# Mutating a minibinder against a CoA-binding protein

The target was a CoA-binding protein from Desulfuromonadia, possibly a single domain of it.

Target sequence: MSVDAKVAQFLQSDVFAVAGASSNPDKFGNKIFKCYQQKGYQVIPIHPLEKEIEGVACVASVSDLPAEVVSISVVTPPAVTEKLVVRAAEKGIKNIWMQPGAESPAAVAFCRQQGINVIADGTCVLVRFGCRH

Starting binder sequence: MERVKIYEIKDFVIYRLSDGSYEIEFKNGKVLRITPEAAAKFPEDEEDFLMAVVWAYSDIILAGGEDLTVEPDKFPQ

A model of the two together, with the target as the first chain:
Amino acid sequence: MSVDAKVAQFLQSDVFAVAGASSNPDKFGNKIFKCYQQKGYQVIPIHPLEKEIEGVACVASVSDLPAEVVSISVVTPPAVTEKLVVRAAEKGIKNIWMQPGAESPAAVAFCRQQGINVIADGTCVLVRFGCRH
Amino acid sequence: MERVKIYEIKDFVIYRLSDGSYEIEFKNGKVLRITPEAAAKFPEDEEDFLMAVVWAYSDIILAGGEDLTVEPDKFPQ
Repeated sequence: MSVDAKVAQFLQSDVFAVAGASSNPDKFGNKIFKCYQQKGYQVIPIHPLEKEIEGVACVASVSDLPAEVVSISVVTPPAVTEKLVVRAAEKGIKNIWMQPGAESPAAVAFCRQQGINVIADGTCVLVRFGCRH
Repeated sequence: MERVKIYEIKDFVIYRLSDGSYEIEFKNGKVLRITPEAAAKFPEDEEDFLMAVVWAYSDIILAGGEDLTVEPDKFPQ
């Protein structure tokens, strides 16, 4: 499956989430989250330490996401990504987009084993959505 | 040793200590301690570091794990 096809499938979610979203405008997690907002997507920030990011209430973990969310962008260290994908599979997440720097070979293999559509080839949300950073 | 509360969240409180270490006190009474040496191996961004620690260990500790100390060689990569 081409990366274009994987992105098209990823975009078939009513609401999106960003794991590792940030309130700091200098961070990748902030830029990714704002990019979803700028494109008019409904997006939920996942962050265990912040109550609100860019005007949207955070959920602390993937397990707390509403059922409408089936697609997650991941902006976390690889070891954290490895734990997140397990929780995502349990939650019924269908699509996971690991941003540059968040990829783990073990996490990718787990996603494939679970039938999760995984994007982890260096493709970036900012570039694909045409957002500035 | 003095400690400063830097985050207070529903399930835990995070303190920064004057020696460069951190303590996370969970609502179940368990404590995660991060040594100064372990903290020093992380990128300088404290928020990213603590987010990674919380997501790596909180499920284990809240599910009835014991107090834990994160040493330099045990931190998730």

All structures and binding outcomes described here came from computational prediction, and none was measured.

## Round 1: A52D

A52D was predicted to destabilize the complex. Ala52, in the binder's second helix, had only grazed the target's Val80, and with aspartate there the binder could not be placed reliably. A carboxylate beside a nonpolar side chain probably gave up water without gaining a partner. The starting sequence remained the working design.

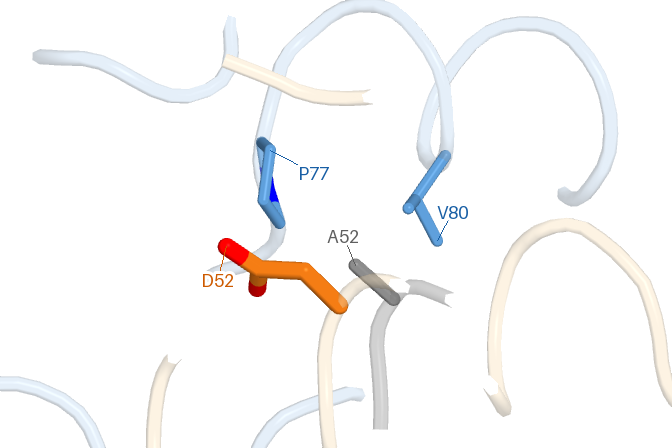
A52D near the target's Pro77 and Val80, with the old side chain in gray, the new one in orange and target residues in blue. In every panel, a dashed line is a polar contact in that particular model; a bond that most other predictions lack is treated as absent in the text.

## Round 2: D45F and L50Y

With D45F and L50Y together, predicted binding was weaker. The binder's loop residue Asp45 had formed a salt bridge with the target's Lys27, while Leu50, in the second helix, had brushed the target's Leu49. Phenylalanine cannot pair with a charge, which may have been the cost, but the variant's placement was uncertain and the tyrosine could also have mattered. Neither mutation was kept.

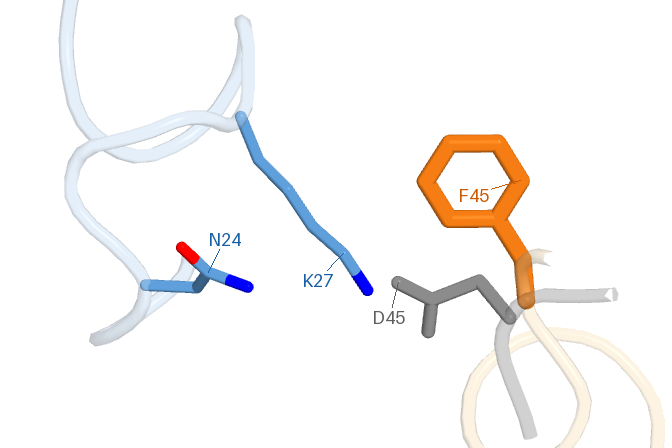
D45F overlaid on the earlier design's pose, with the target's Asn24 and Lys27.

## Round 3: E47Y

E47Y was computed to be unfavorable and was dropped. From the binder's second helix, Glu47 had made a salt bridge to the target's Lys27 and a hydrogen bond to its His47, despite lying near its negatively charged Glu50. The tyrosine variant gave no dependable binding arrangement. Any relief from charge repulsion apparently failed to make up for replacing the glutamate.

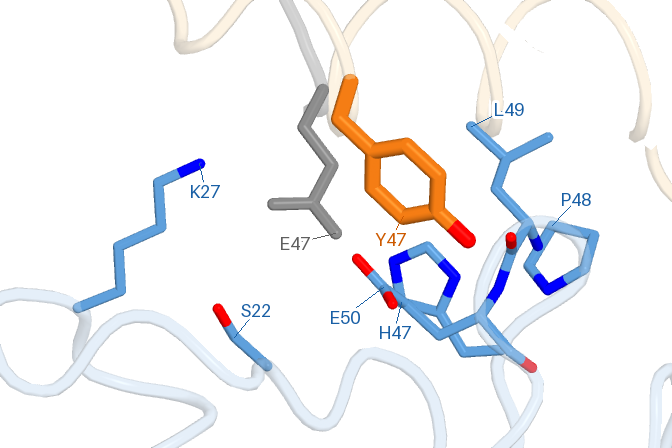
E47Y superimposed on the earlier pose, among target residues including Lys27, His47 and Glu50.

## Round 4: P76I

Predicted affinity fell with P76I, so the proline stayed. Pro76, in a loop at the binder's C-terminal end, had made only glancing contact with the target's Ala79, which hardly explained why the variant could not be positioned with confidence. Proline restricts the backbone, and that stiffness may have mattered here.

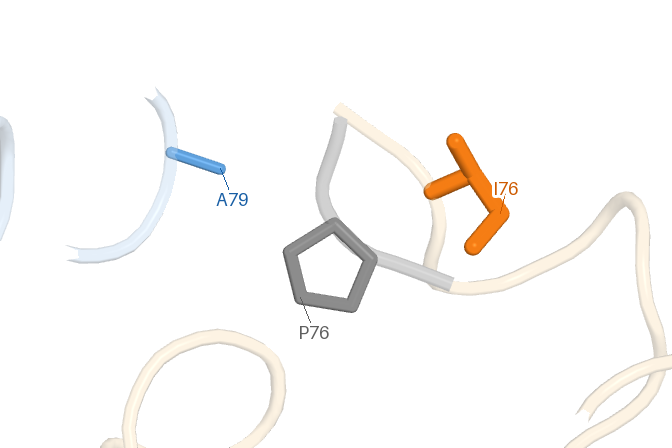
P76I mapped onto the earlier pose, beside the target's Ala79.

## Round 5: D45A

On its own, D45A was expected to hurt binding, and it was discarded. Alanine removed the carboxylate that had paired the binder's Asp45 with the target's Lys27, and no trustworthy pose emerged. Since alanine adds no bulk, the result pointed to the loss of aspartate itself as a cost.

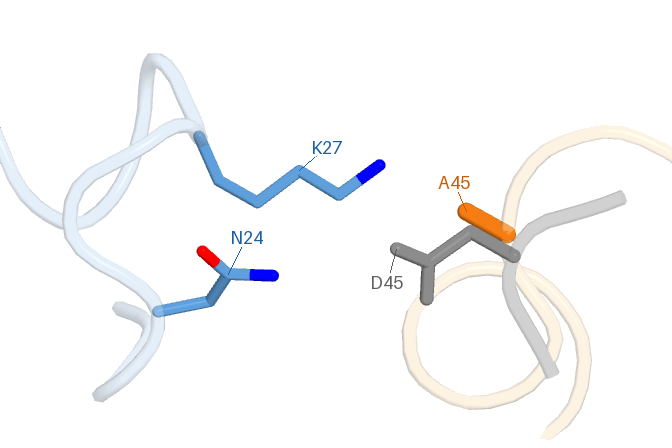
D45A with the target's Asn24 and Lys27.

## Round 6: D45E

D45E also weakened predicted binding. Glutamate preserved the charge that had attracted the target's Lys27, yet the model could not settle on a placement for the binder. Charge alone therefore seemed insufficient: the extra methylene may have misplaced the carboxylate or disturbed the binder's loop. The working design kept Asp45.

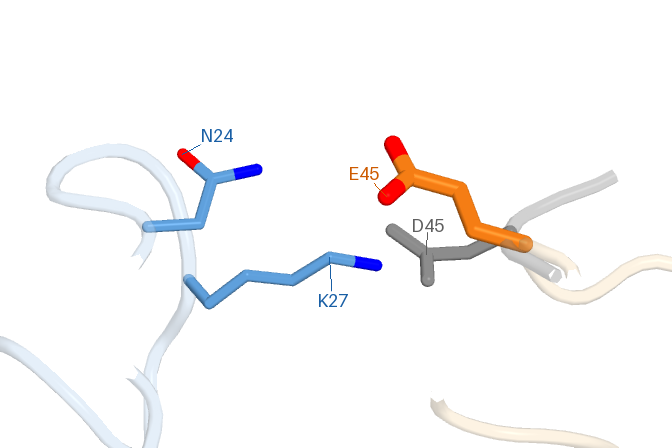
D45E alongside Asn24 and Lys27 of the target.

## Round 7: V54A

Predicted affinity dropped with V54A, which was set aside. Val54, on the binder's second helix, had rested against the target's Pro48, and the alanine variant's binding mode was uncertain. A proline ring offers a nonpolar surface that branched valine probably covered better than a lone methyl group could.

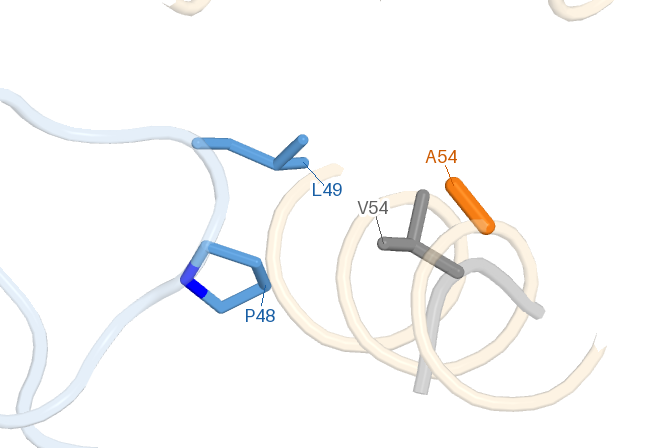
V54A overlaid on the earlier pose, with the target's Pro48 and Leu49.

## Round 8: F12I and E47L

The combination of F12I and E47L was predicted to destabilize the complex. Phe12, on the binder's second strand, had lain against the target's Leu49, while the binder's Glu47 had engaged the target's Lys27 and His47. Isoleucine has less reach than phenylalanine, and leucine cannot make glutamate's polar bonds. Either could explain the lack of a reliable pose, and neither was retained.

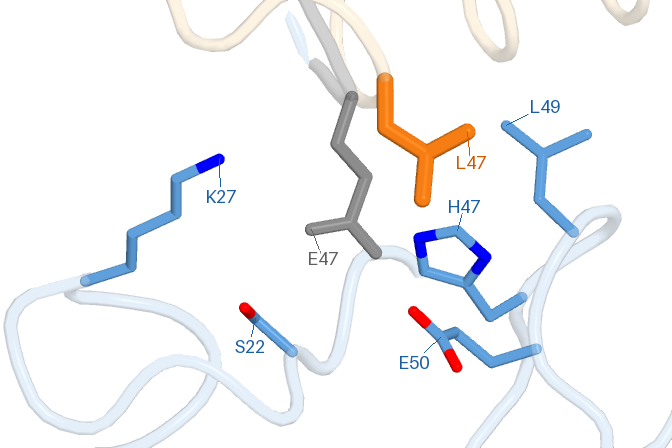
E47L placed on the earlier pose, near target residues including Lys27, His47 and Glu50.

## Round 9: I14E

I14E was computed to be unfavorable. Ile14, on the binder's second strand, had just reached the target's Leu49, and the variant could not be located on the target with any certainty. A charge may have suited that nonpolar spot poorly or unsettled the binder's own fold. The working design was still the starting sequence.

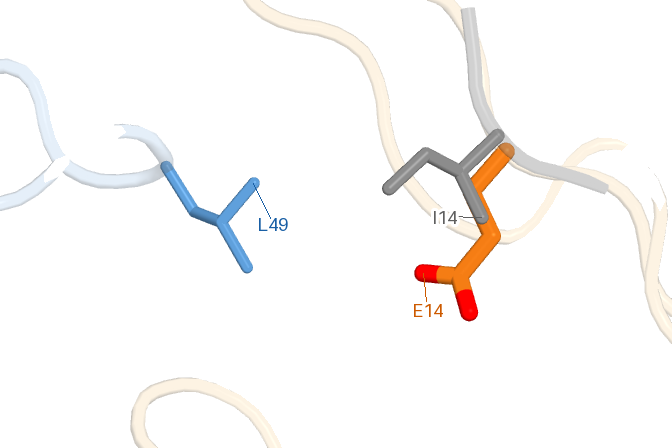
I14E superimposed on the earlier pose, next to the target's Leu49.

## Round 10: A56L and I61L

With A56L and I61L, predicted affinity rose sharply, and both mutations entered the working design. In the binder's second helix, Ala56 had only skimmed the target's Lys83. Leu56 nestled against Ala79 and Val80 on a target helix, and its backbone formed a hydrogen bond with Lys83. Farther along the binder's helix, position 61 had no consistent contact with the target before or after.

Covering that nonpolar patch was a plausible source of the gain, although the mutations were not tested separately. The binder's Glu47 also lost its salt bridge to the target's Lys27, so that pairing appeared dispensable in this setting.

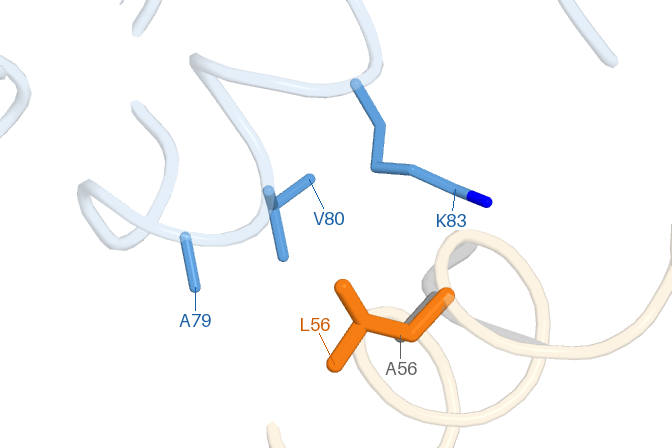
A56L with the target's Ala79, Val80 and Lys83.

## Round 11: F12I and E47R

F12I with E47R was expected to hurt relative to the new working design, and the pair was rejected. The binder's Arg47 turned the repulsion with the target's Glu50 into a salt bridge, but Ile12 lost the contact Phe12 had made with the target's Leu49. The binder's Ile14 and Asp45 gained contact with the target's Leu49 and Lys27, respectively, while its Leu56 lost the backbone hydrogen bond to the target's Lys83. The losses seemed to outweigh an attractive new charge pair, though neither mutation could be blamed alone.

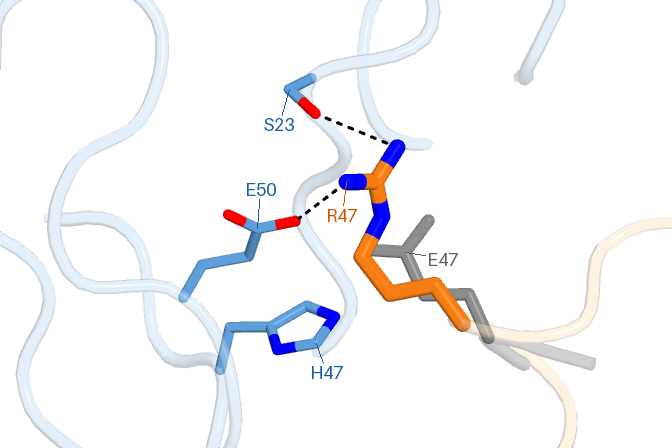
E47R with the target's Ser23, His47 and Glu50.

## Round 12: M51L and Q77R

Predicted binding was much weaker after M51L and Q77R, so neither was carried forward. Met51, in the binder's second helix, had fitted against the target's His47 and Pro48, whereas the binder's terminal Gln77 had no regular partner. The variant lacked a credible pose. Branched leucine may have fitted the target's loop less well than flexible methionine, but an effect of the added arginine could not be excluded.

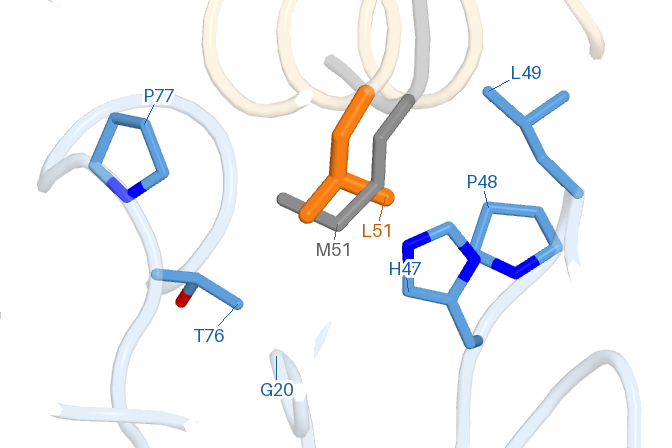
M51L among target residues including Gly20, His47 and Pro48.

## Round 13: E44D and A52L

Together, E44D and A52L were computed to be unfavorable and were not adopted. The binder's loop residue Glu44 had lightly touched the target's Pro77, and Asp44 made no lasting contact. The binder's Leu52 leaned on Pro77, where alanine had grazed the target's Val80. Elsewhere, the binder's Pro76 settled against the target's Ala79, and its Trp55 lost the target's Leu84. Extra bulk at position 52 may have nudged the helix, but these mixed changes gave no clear explanation.

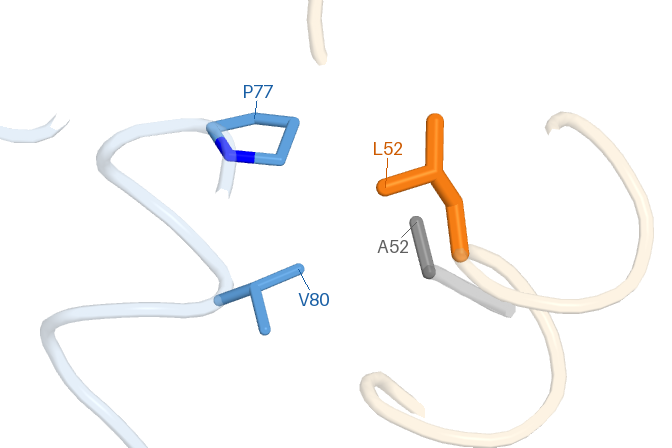
A52L beside the target's Pro77 and Val80.

## Round 14: W55M

W55M was predicted to stabilize the complex and joined the working design. Trp55, in the binder's second helix, had contacted the target's Ile46, His47, Pro48, Thr76, Val80 and Leu84, and had hydrogen-bonded to the backbone of its Ala60. Met55 retained only Pro48 and Val80, so the contacts did not explain the gain. Perhaps a slimmer, flexible side chain sat more easily between the target's loop and helix.

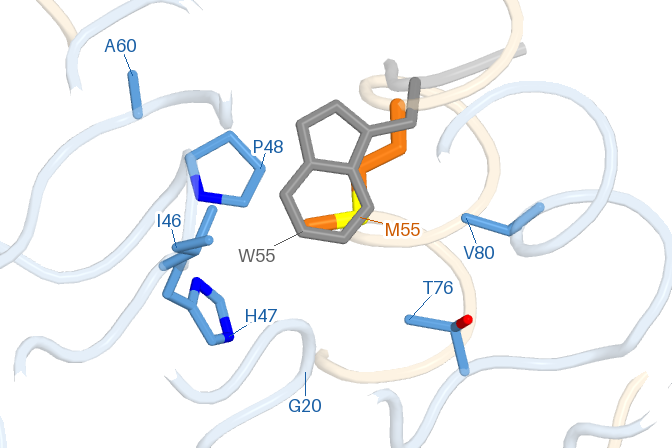
W55M among target residues including Ile46, Pro48, Ala60 and Val80.

## Round 15: A52D

Applied to the updated working design, A52D made predicted affinity fall steeply and was again discarded. The binder's Asp52 pressed against the target's Pro77 and Val80, which alanine had only brushed. Salt bridges from the binder's Asp45 to the target's Lys27 and from the binder's Asp59 to the target's Lys83 disappeared. As in round 1, the likely problem was a charge against nonpolar surface, here with effects elsewhere in the interface.

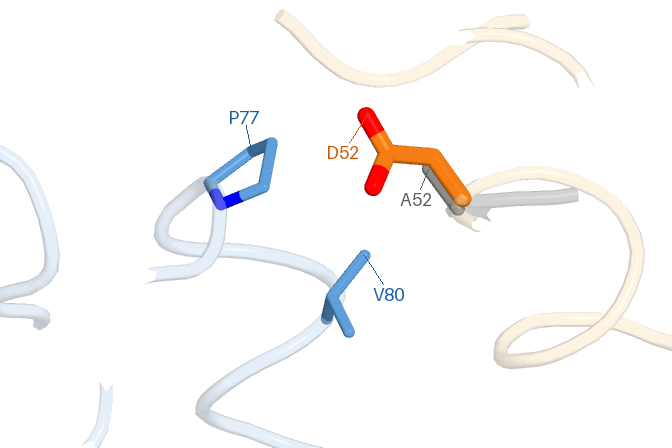
A52D with Pro77 and Val80 of the target.

## Round 16: F42H

F42H was expected to help binding and was added to the working design. Phe42, in a binder loop, had made marginal contact with the target's Pro77, while His42 had no persistent contact at all. The binder's Met55, however, now reached the target's Ile46. The benefit may have been indirect, through a small adjustment in how the second helix sat.

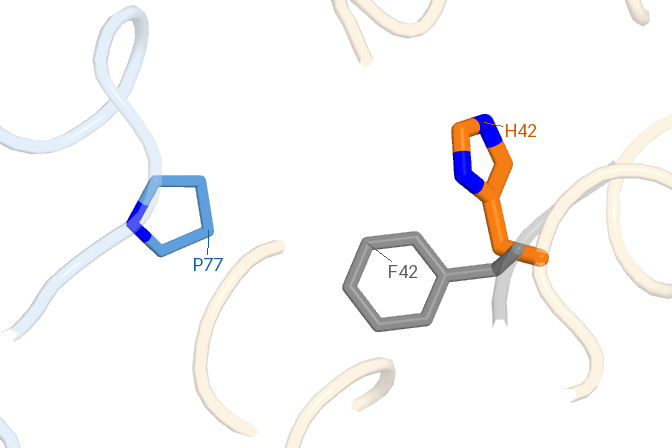
F42H with the target's Pro77.

## Round 17: L56E

L56E was predicted to destabilize the complex severely, and leucine was retained. The binder's Glu56 formed a salt bridge with the target's Lys83 but gave up the backbone hydrogen bond to it, along with the contacts to the target's Ala79 and Val80.

The binder also shifted. Its Glu47 left the target's Glu50 for polar bonds with Ser22, Lys27 and His47, while its Met51 and Met55 lost the target's His47 and Ile46, respectively. The new polar bonds apparently could not replace the lost packing, which supported a role for Leu56 in the gain of round 10.

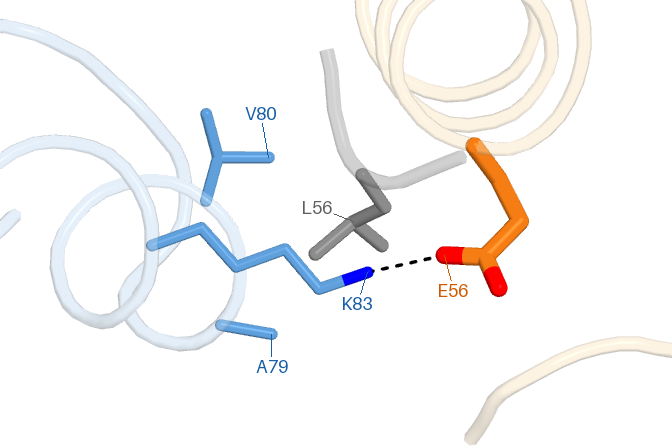
L56E near the target's Ala79, Val80 and Lys83.

## The resulting design

The best design overall came from round 16 and carried F42H, W55M, A56L and I61L. Its predicted binding was much stronger than that of the starting binder, and its interface was modelled with confidence.

Final binder sequence: MERVKIYEIKDFVIYRLSDGSYEIEFKNGKVLRITPEAAAKHPEDEEDFLMAVVMLYSDILLAGGEDLTVEPDKFPQ

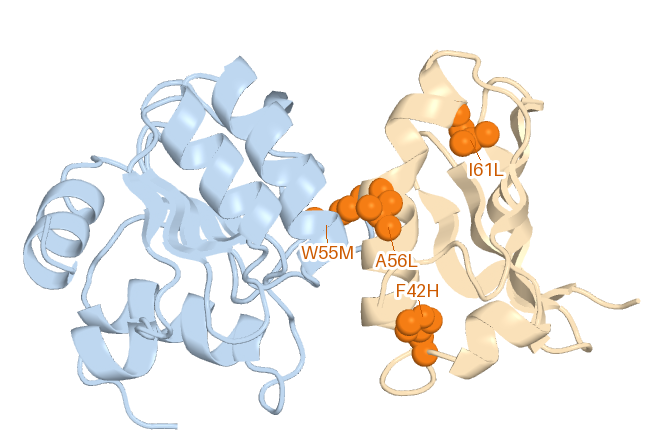
The whole final complex, with the target in pale blue, the binder in pale orange and side chains that differ from the start as orange spheres.

## What this target wants from a binder

The predictions favored a nonpolar face on the binder's second helix. Met51 covered the target's Gly20, His47 and Pro48, Val54 met its Pro48, Met55 spanned its Ile46, Pro48 and Val80, and Leu56 covered its Ala79 and Val80. Fit seemed to matter more than size, since methionine was preferred to tryptophan at position 55 but valine to alanine at 54. From the binder's strands, the aromatic and aliphatic side chains of Tyr7, Ile9 and Phe12 gathered around the target's Leu49.

Around that center, the favored design set acidic residues against target bases: the binder's Asp45 and Asp48 paired with Lys27, and its Asp59 with Lys83 and Arg87. In the binder, aspartate at 45 was preferred even to glutamate, glutamate at 47 was bettered by no variant tried, and the peripheral positions favored histidine at 42 and proline at 76.

The predictions disfavored carboxylates at binder positions 14, 52 and 56, all beside nonpolar target residues. They also went against the variants that gained a salt bridge while giving up nonpolar contact from the binder's Phe12 or Leu56.